Interviewer: Which surface does this binder cover?

Designer: A largely hydrophobic, helical patch with polar edges on a CBS domain-containing protein from Saprospira, along with both ends of that chain. All complexes here are models, so every binding outcome is a prediction.

Interviewer: The target is: MSNLSDFMNRPVSDIMTTKIKALIPTDSLEKVKELFENSNIHHIPVVRYKELVGIISHSDFEKAIHGARLHGEAQAEADNKALLAKYTVADLMTTKVVHIAPDAKIGVAAELLLINYFHALPIVSEEGDLVGIVSSHDVLKAVYKKAYPSEDI

The starting 63-residue minibinder is: EEEEEEEEEIRRLLKEFREFFKEHGLSPSAPDSAPYFAKNPAIRREYQRLFRRLLAALLRLRR

Swaps are always in the binder, and the residues they touch are the target's. Take R44Q and L58Q, in helix 3. Arg44 has no steady partner, while Leu58 rests on target Met8 and Val143. Does the binder stick better?

Designer: No, predicted binding is far worse, and no reliable pose emerges. A polar amide probably suits that greasy spot poorly.

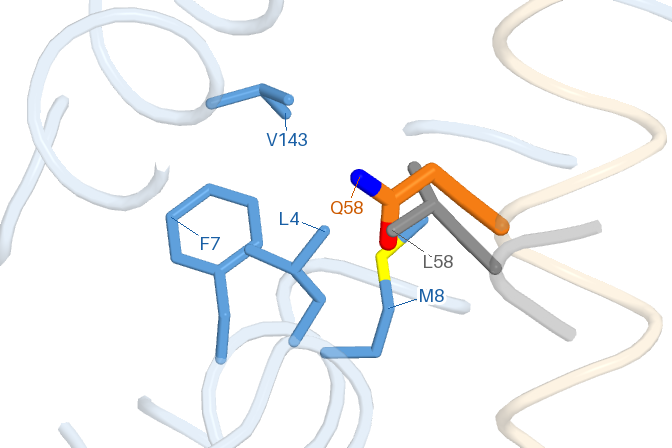
L58Q near target Met8 and Val143, with the old side chain gray, the new one orange and target residues blue. Only one of the repeated predictions is pictured each time, with dashes for its possible hydrogen bonds; a bond that most other predictions lack is treated as absent in the text.

Interviewer: Y47R and L58K replace that same leucine and Tyr47, which hydrogen-bonds to Ser136 and His137. Would they improve our hit?

Designer: No, a large predicted setback, again without a trustworthy pose. Burying a charge at 58 is likely costly, though losing the tyrosine may contribute.

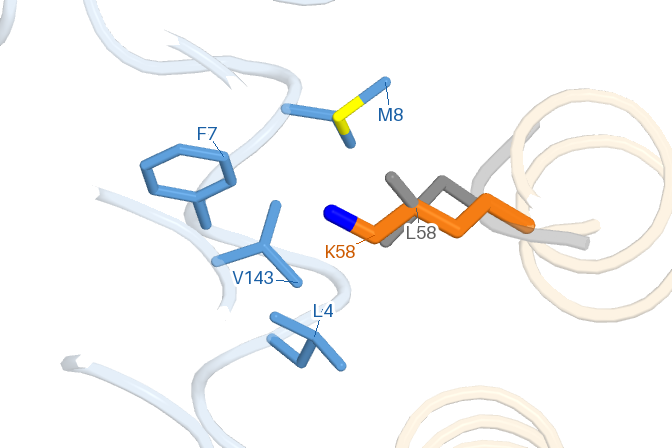
L58K near target Met8 and Val143, overlaid on the earlier pose.

Interviewer: Gln48 lies against Phe118, and Phe51 against Ser136 and Val139. How do Q48E and F51Q affect the favourability of binding?

Designer: It goes up in the prediction, making this the working design. Glu48 grazes His119, Gln51 keeps Ser136, and binder Leu54 gains Leu140. Polar side chains may suit this edge, but neither swap can take sole credit.

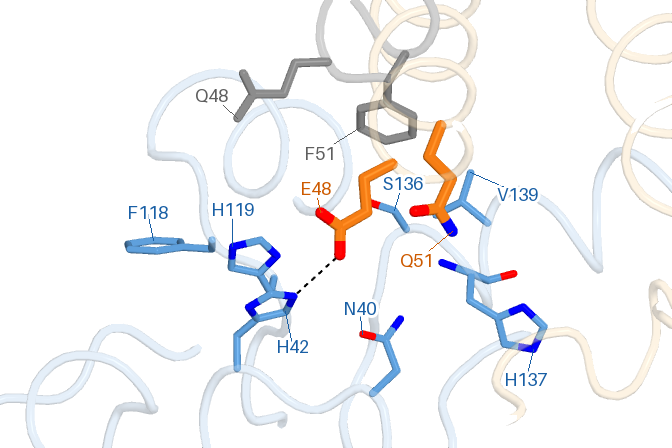
F51Q and Q48E near target Phe118, His119, Ser136 and Val139.

Interviewer: Arg18, in helix 1, touches Tyr144 and Tyr148 and pairs with Glu151. Arg62 contacts Met8 and Gly107 and pairs with Glu111. Would R18Y and R62A leave binding unaffected?

Designer: No, predicted binding drops. Tyr18 touches Tyr144 and Ile153, and Ala62 only Met8. Losing both salt bridges is the likely cost.

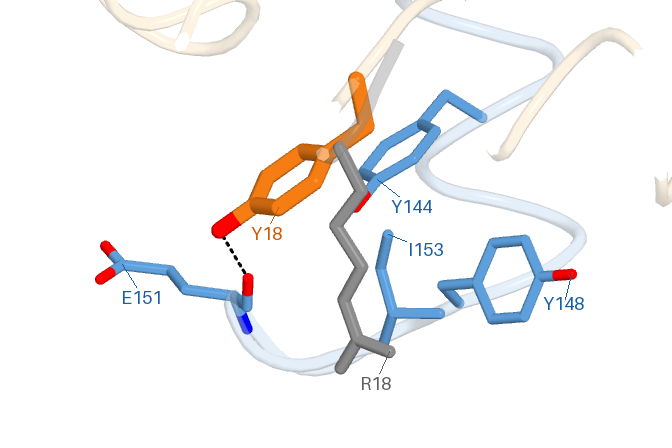
R18Y near target Tyr144, Tyr148, Glu151 and Ile153.

Interviewer: Phe17 sits on Leu140, and Leu59 on Ala110, Glu111 and Leu114. Do F17Q and L59F tighten binding?

Designer: No, it is predicted to be much weaker. Gln17 just brushes Tyr144, and Phe59 keeps only Glu111. Both positions seem to lose hydrophobic fit.

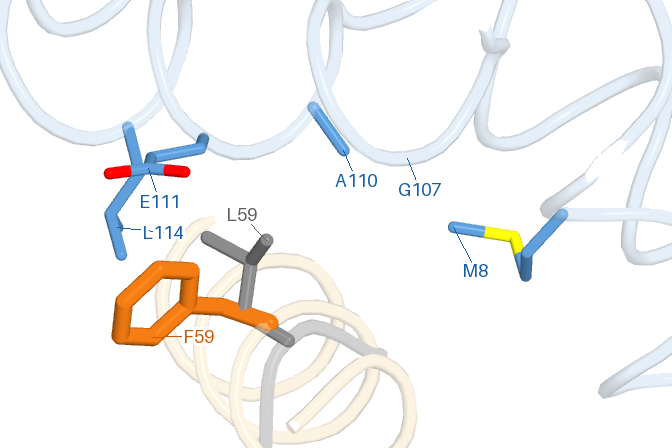
L59F near target Ala110, Glu111 and Leu114.

Interviewer: Glu7 hardly reaches Met1, and the loop's Pro28 leans on Tyr144 and Ile153. Would E7L with P28I be a step up?

Designer: Yes, a predicted improvement, and the new working design. Leu7 packs against Met1. Ile28 touches Lys141 and Ile153, while its backbone hydrogen-bonds to His137 and Ile153. Unlike proline, isoleucine has a backbone NH to donate, which may help alongside the extra packing.

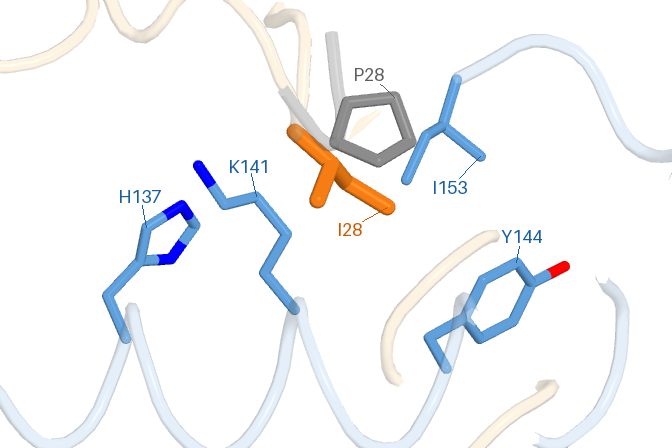
P28I near target His137, Lys141, Tyr144 and Ile153.

Interviewer: Lys15 skims Tyr148, and Arg62 still pairs with Glu111. What do K15E and R62Y do to favourability?

Designer: The computed favourability goes down. Glu15 remains marginal, and Tyr62 touches Met8 and Gly107 without the salt bridge. As with alanine, the missing charge may matter.

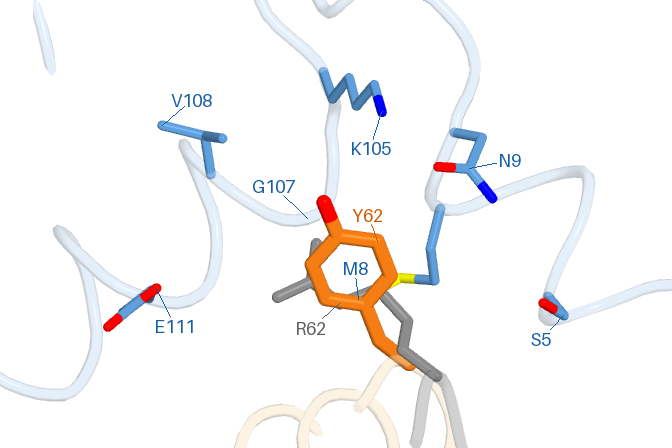
R62Y near target Met8, Gly107 and Glu111.

Interviewer: Now K15E comes with S29A. Ser29 lies against Ile153, and their backbones hydrogen-bond. Is binding unchanged?

Designer: No, it is expected to fall. Glu15 gains a hydrogen bond to Tyr148, but Ala29 keeps only the packing. The loop's hold may loosen, though K15E, shared with the previous design, could also be responsible.

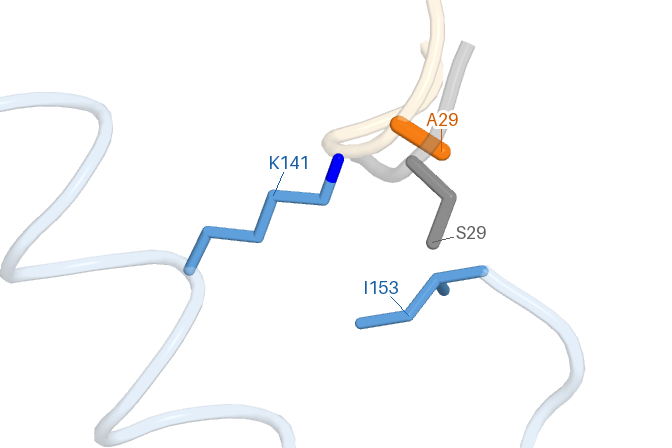
S29A near target Lys141 and Ile153.

Interviewer: Leu58 covers Met8 and Val143, while Leu59 spans Gly107, Ala110, Glu111 and Leu114. Do L58F and L59P help it stick?

Designer: No, modelled binding is far worse. Phe58 adds Ala110 and Val139, but Pro59 scarcely touches even Glu111. Proline probably distorts the helix, so phenylalanine cannot be judged separately.

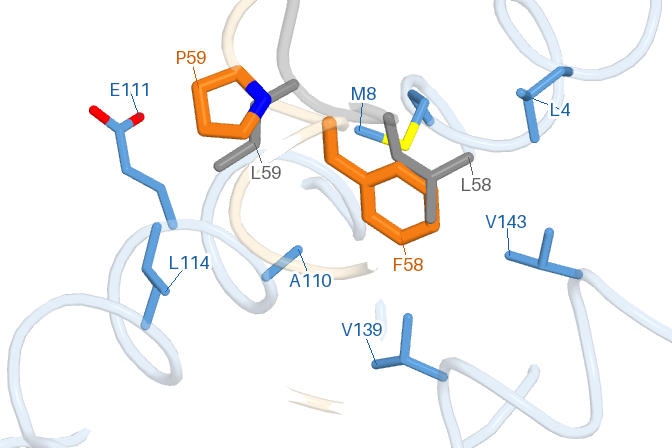
L58F and L59P near target Met8, Ala110, Glu111, Val139 and Val143.

Interviewer: Would S29D and L59V, replacing that serine on Ile153 and the same Leu59, improve the hit?

Designer: No, a predicted setback. Asp29 trades Ile153 for a salt bridge with Lys145, and Val59 loses Gly107 and Leu114. Leucine's shape seems to fit better than any replacement tried there.

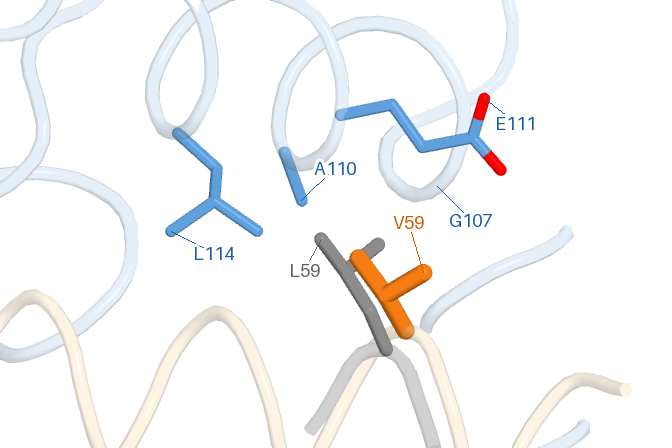
L59V near target Gly107, Ala110, Glu111 and Leu114.

Interviewer: Ser27 hydrogen-bonds to the backbone of Ile153, and Glu48 now does so to His119. How does favourability respond to S27A and E48I?

Designer: It is about the same in the prediction, so the working design stays. Both new residues barely meet those partners, but binder Ser29 and Arg52 gain hydrogen bonds, perhaps compensating.

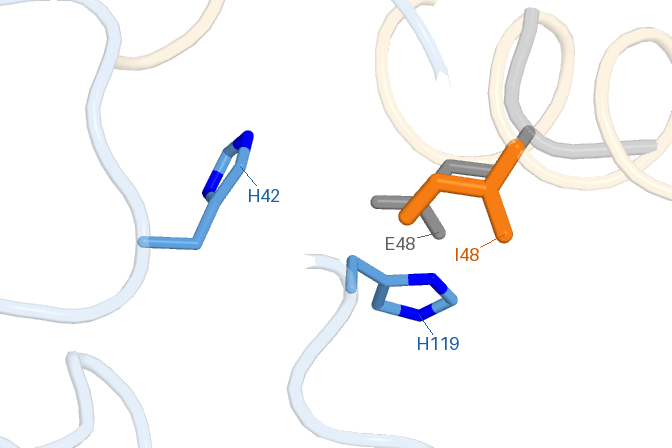
E48I near target His42 and His119.

Interviewer: Leu14 nestles among Met1, Val143, Tyr144 and Tyr148, and Leu55 among Ala110, Leu114, Val139 and Leu140. Are L14A and L55M neutral?

Designer: No, predicted binding declines. Met55 keeps those partners and adds Leu113, but Ala14 retains only Tyr144. The small alanine probably leaves a gap.

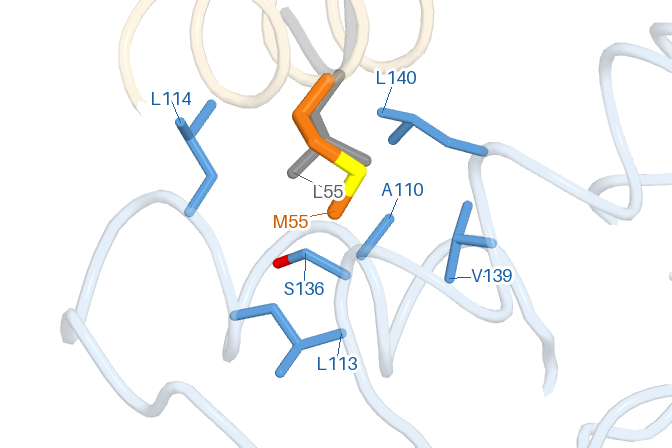
L55M near target Ala110, Leu113, Leu114, Val139 and Leu140.

Interviewer: Arg11 rests on Met1, and Phe21 on His137. Do R11H and F21Y strengthen binding?

Designer: No, the models have it weakening. His11 only grazes Met1 and Tyr148, Tyr21 shifts to Tyr144, and the loop loses packing against Ile153. Any of these could contribute.

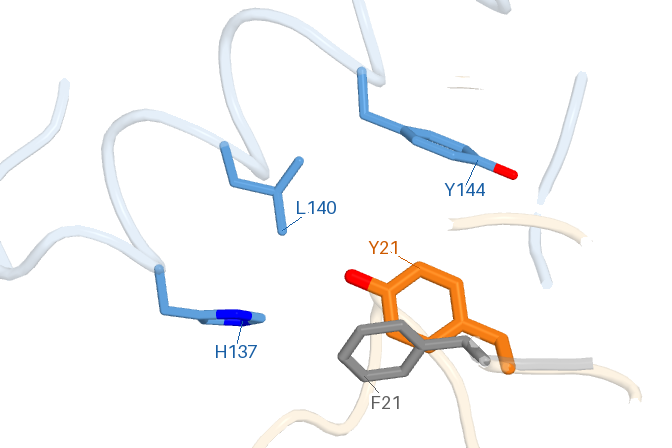
F21Y near target His137, Leu140 and Tyr144.

Interviewer: R11M replaces that arginine on Met1, and A56M an alanine barely reaching Leu114. Would they beat the working design?

Designer: No, they are a predicted step back. Met11 touches Met1, Ala147 and Tyr148, and Met56 meets Leu114. Binder Ile10 and Leu14 lose Met1, but the contacts give no clear explanation.

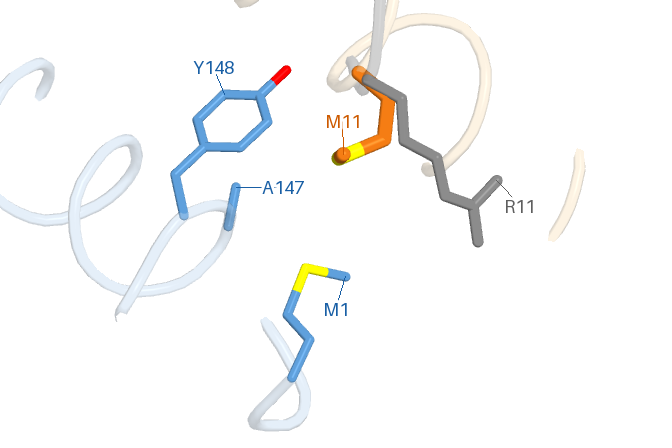
R11M near target Met1, Ala147 and Tyr148.

Interviewer: And favourability with A56M plus E48S, replacing the glutamate bonded to His119?

Designer: It falls sharply in the prediction. Met56 again meets Leu114, and Ser48 has no stable partner. Since isoleucine was tolerated at 48, the lost hydrogen bond alone seems insufficient; serine's small size or Met56 may matter.

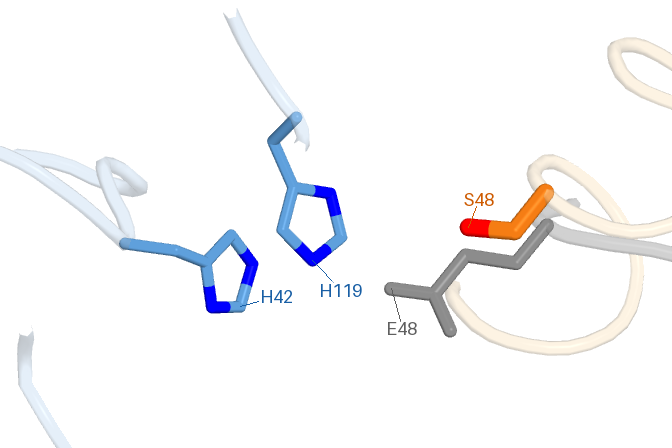
E48S near target His42 and His119.

Interviewer: In helix 2, Ala34 brushes Asn40, and Phe37 has no lasting contact. Would A34F and F37Y leave binding as it is?

Designer: No, the predicted drop is large. Phe34 engages Asn40 and His137, while Tyr37 stays clear. Those contacts don't explain it, though added bulk might shift the binder.

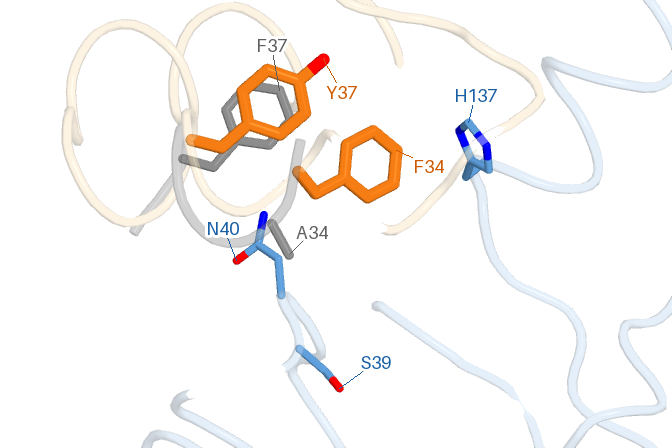
A34F and F37Y near target Ser39, Asn40 and His137.

Interviewer: Do R11A and S29D, replacing the residues on Met1 and Ile153, make it stick better?

Designer: No, predicted binding is much worse. Ala11 loses contact, and Asp29 leaves Ile153 for Lys141 and Lys145. The new salt bridges apparently cannot offset the losses.

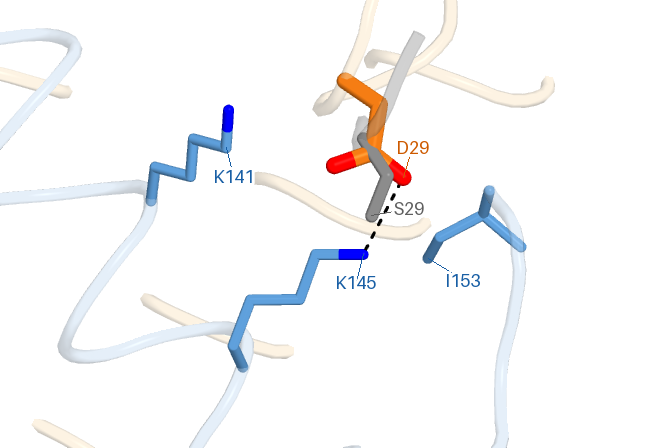
S29D near target Lys141, Lys145 and Ile153.

Interviewer: Which design comes out best overall?

Designer: The one carrying E7L, P28I, Q48E and F51Q. It is predicted to bind far better than the start, with a confidently modelled interface.

Its sequence is: EEEEEELEEIRRLLKEFREFFKEHGLSISAPDSAPYFAKNPAIRREYERLQRRLLAALLRLRR

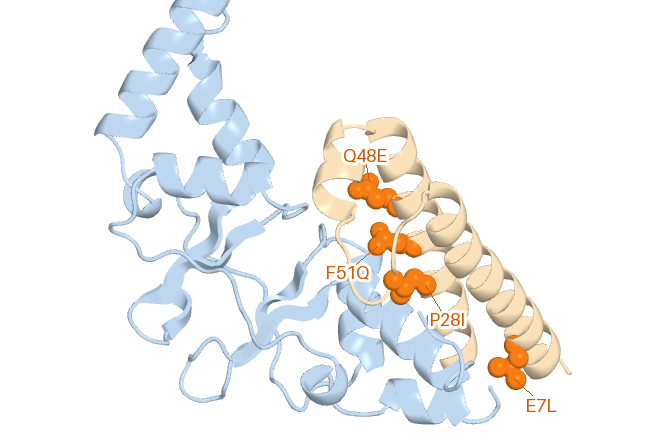
The whole final complex, with the target pale blue, the binder pale orange and side chains that differ from the start as orange spheres.

Interviewer: So what does this target want?

Designer: Swaps came in pairs, so individual roles are inferred. The predictions favor a hydrophobic core of binder Leu14, Phe17, Leu55, Leu58 and Leu59 over target Met8, Ala110, Leu114, Leu140, Val143 and Tyr144. Around it, they favor binder Arg18 and Arg62 facing target Glu151 and Glu111, Leu7 and Arg11 on Met1, and Ile28 and Ser29 holding Ile153 through backbone bonds. Binder Gln51 suits the edge by target Ser136, and position 48 accepts glutamate or isoleucine. They argue against polar or charged residues at 58, reshaping Leu59, shrinking Leu14, adding bulk at 34 or 56, and trading the loop's hold on the target's tail for salt bridges.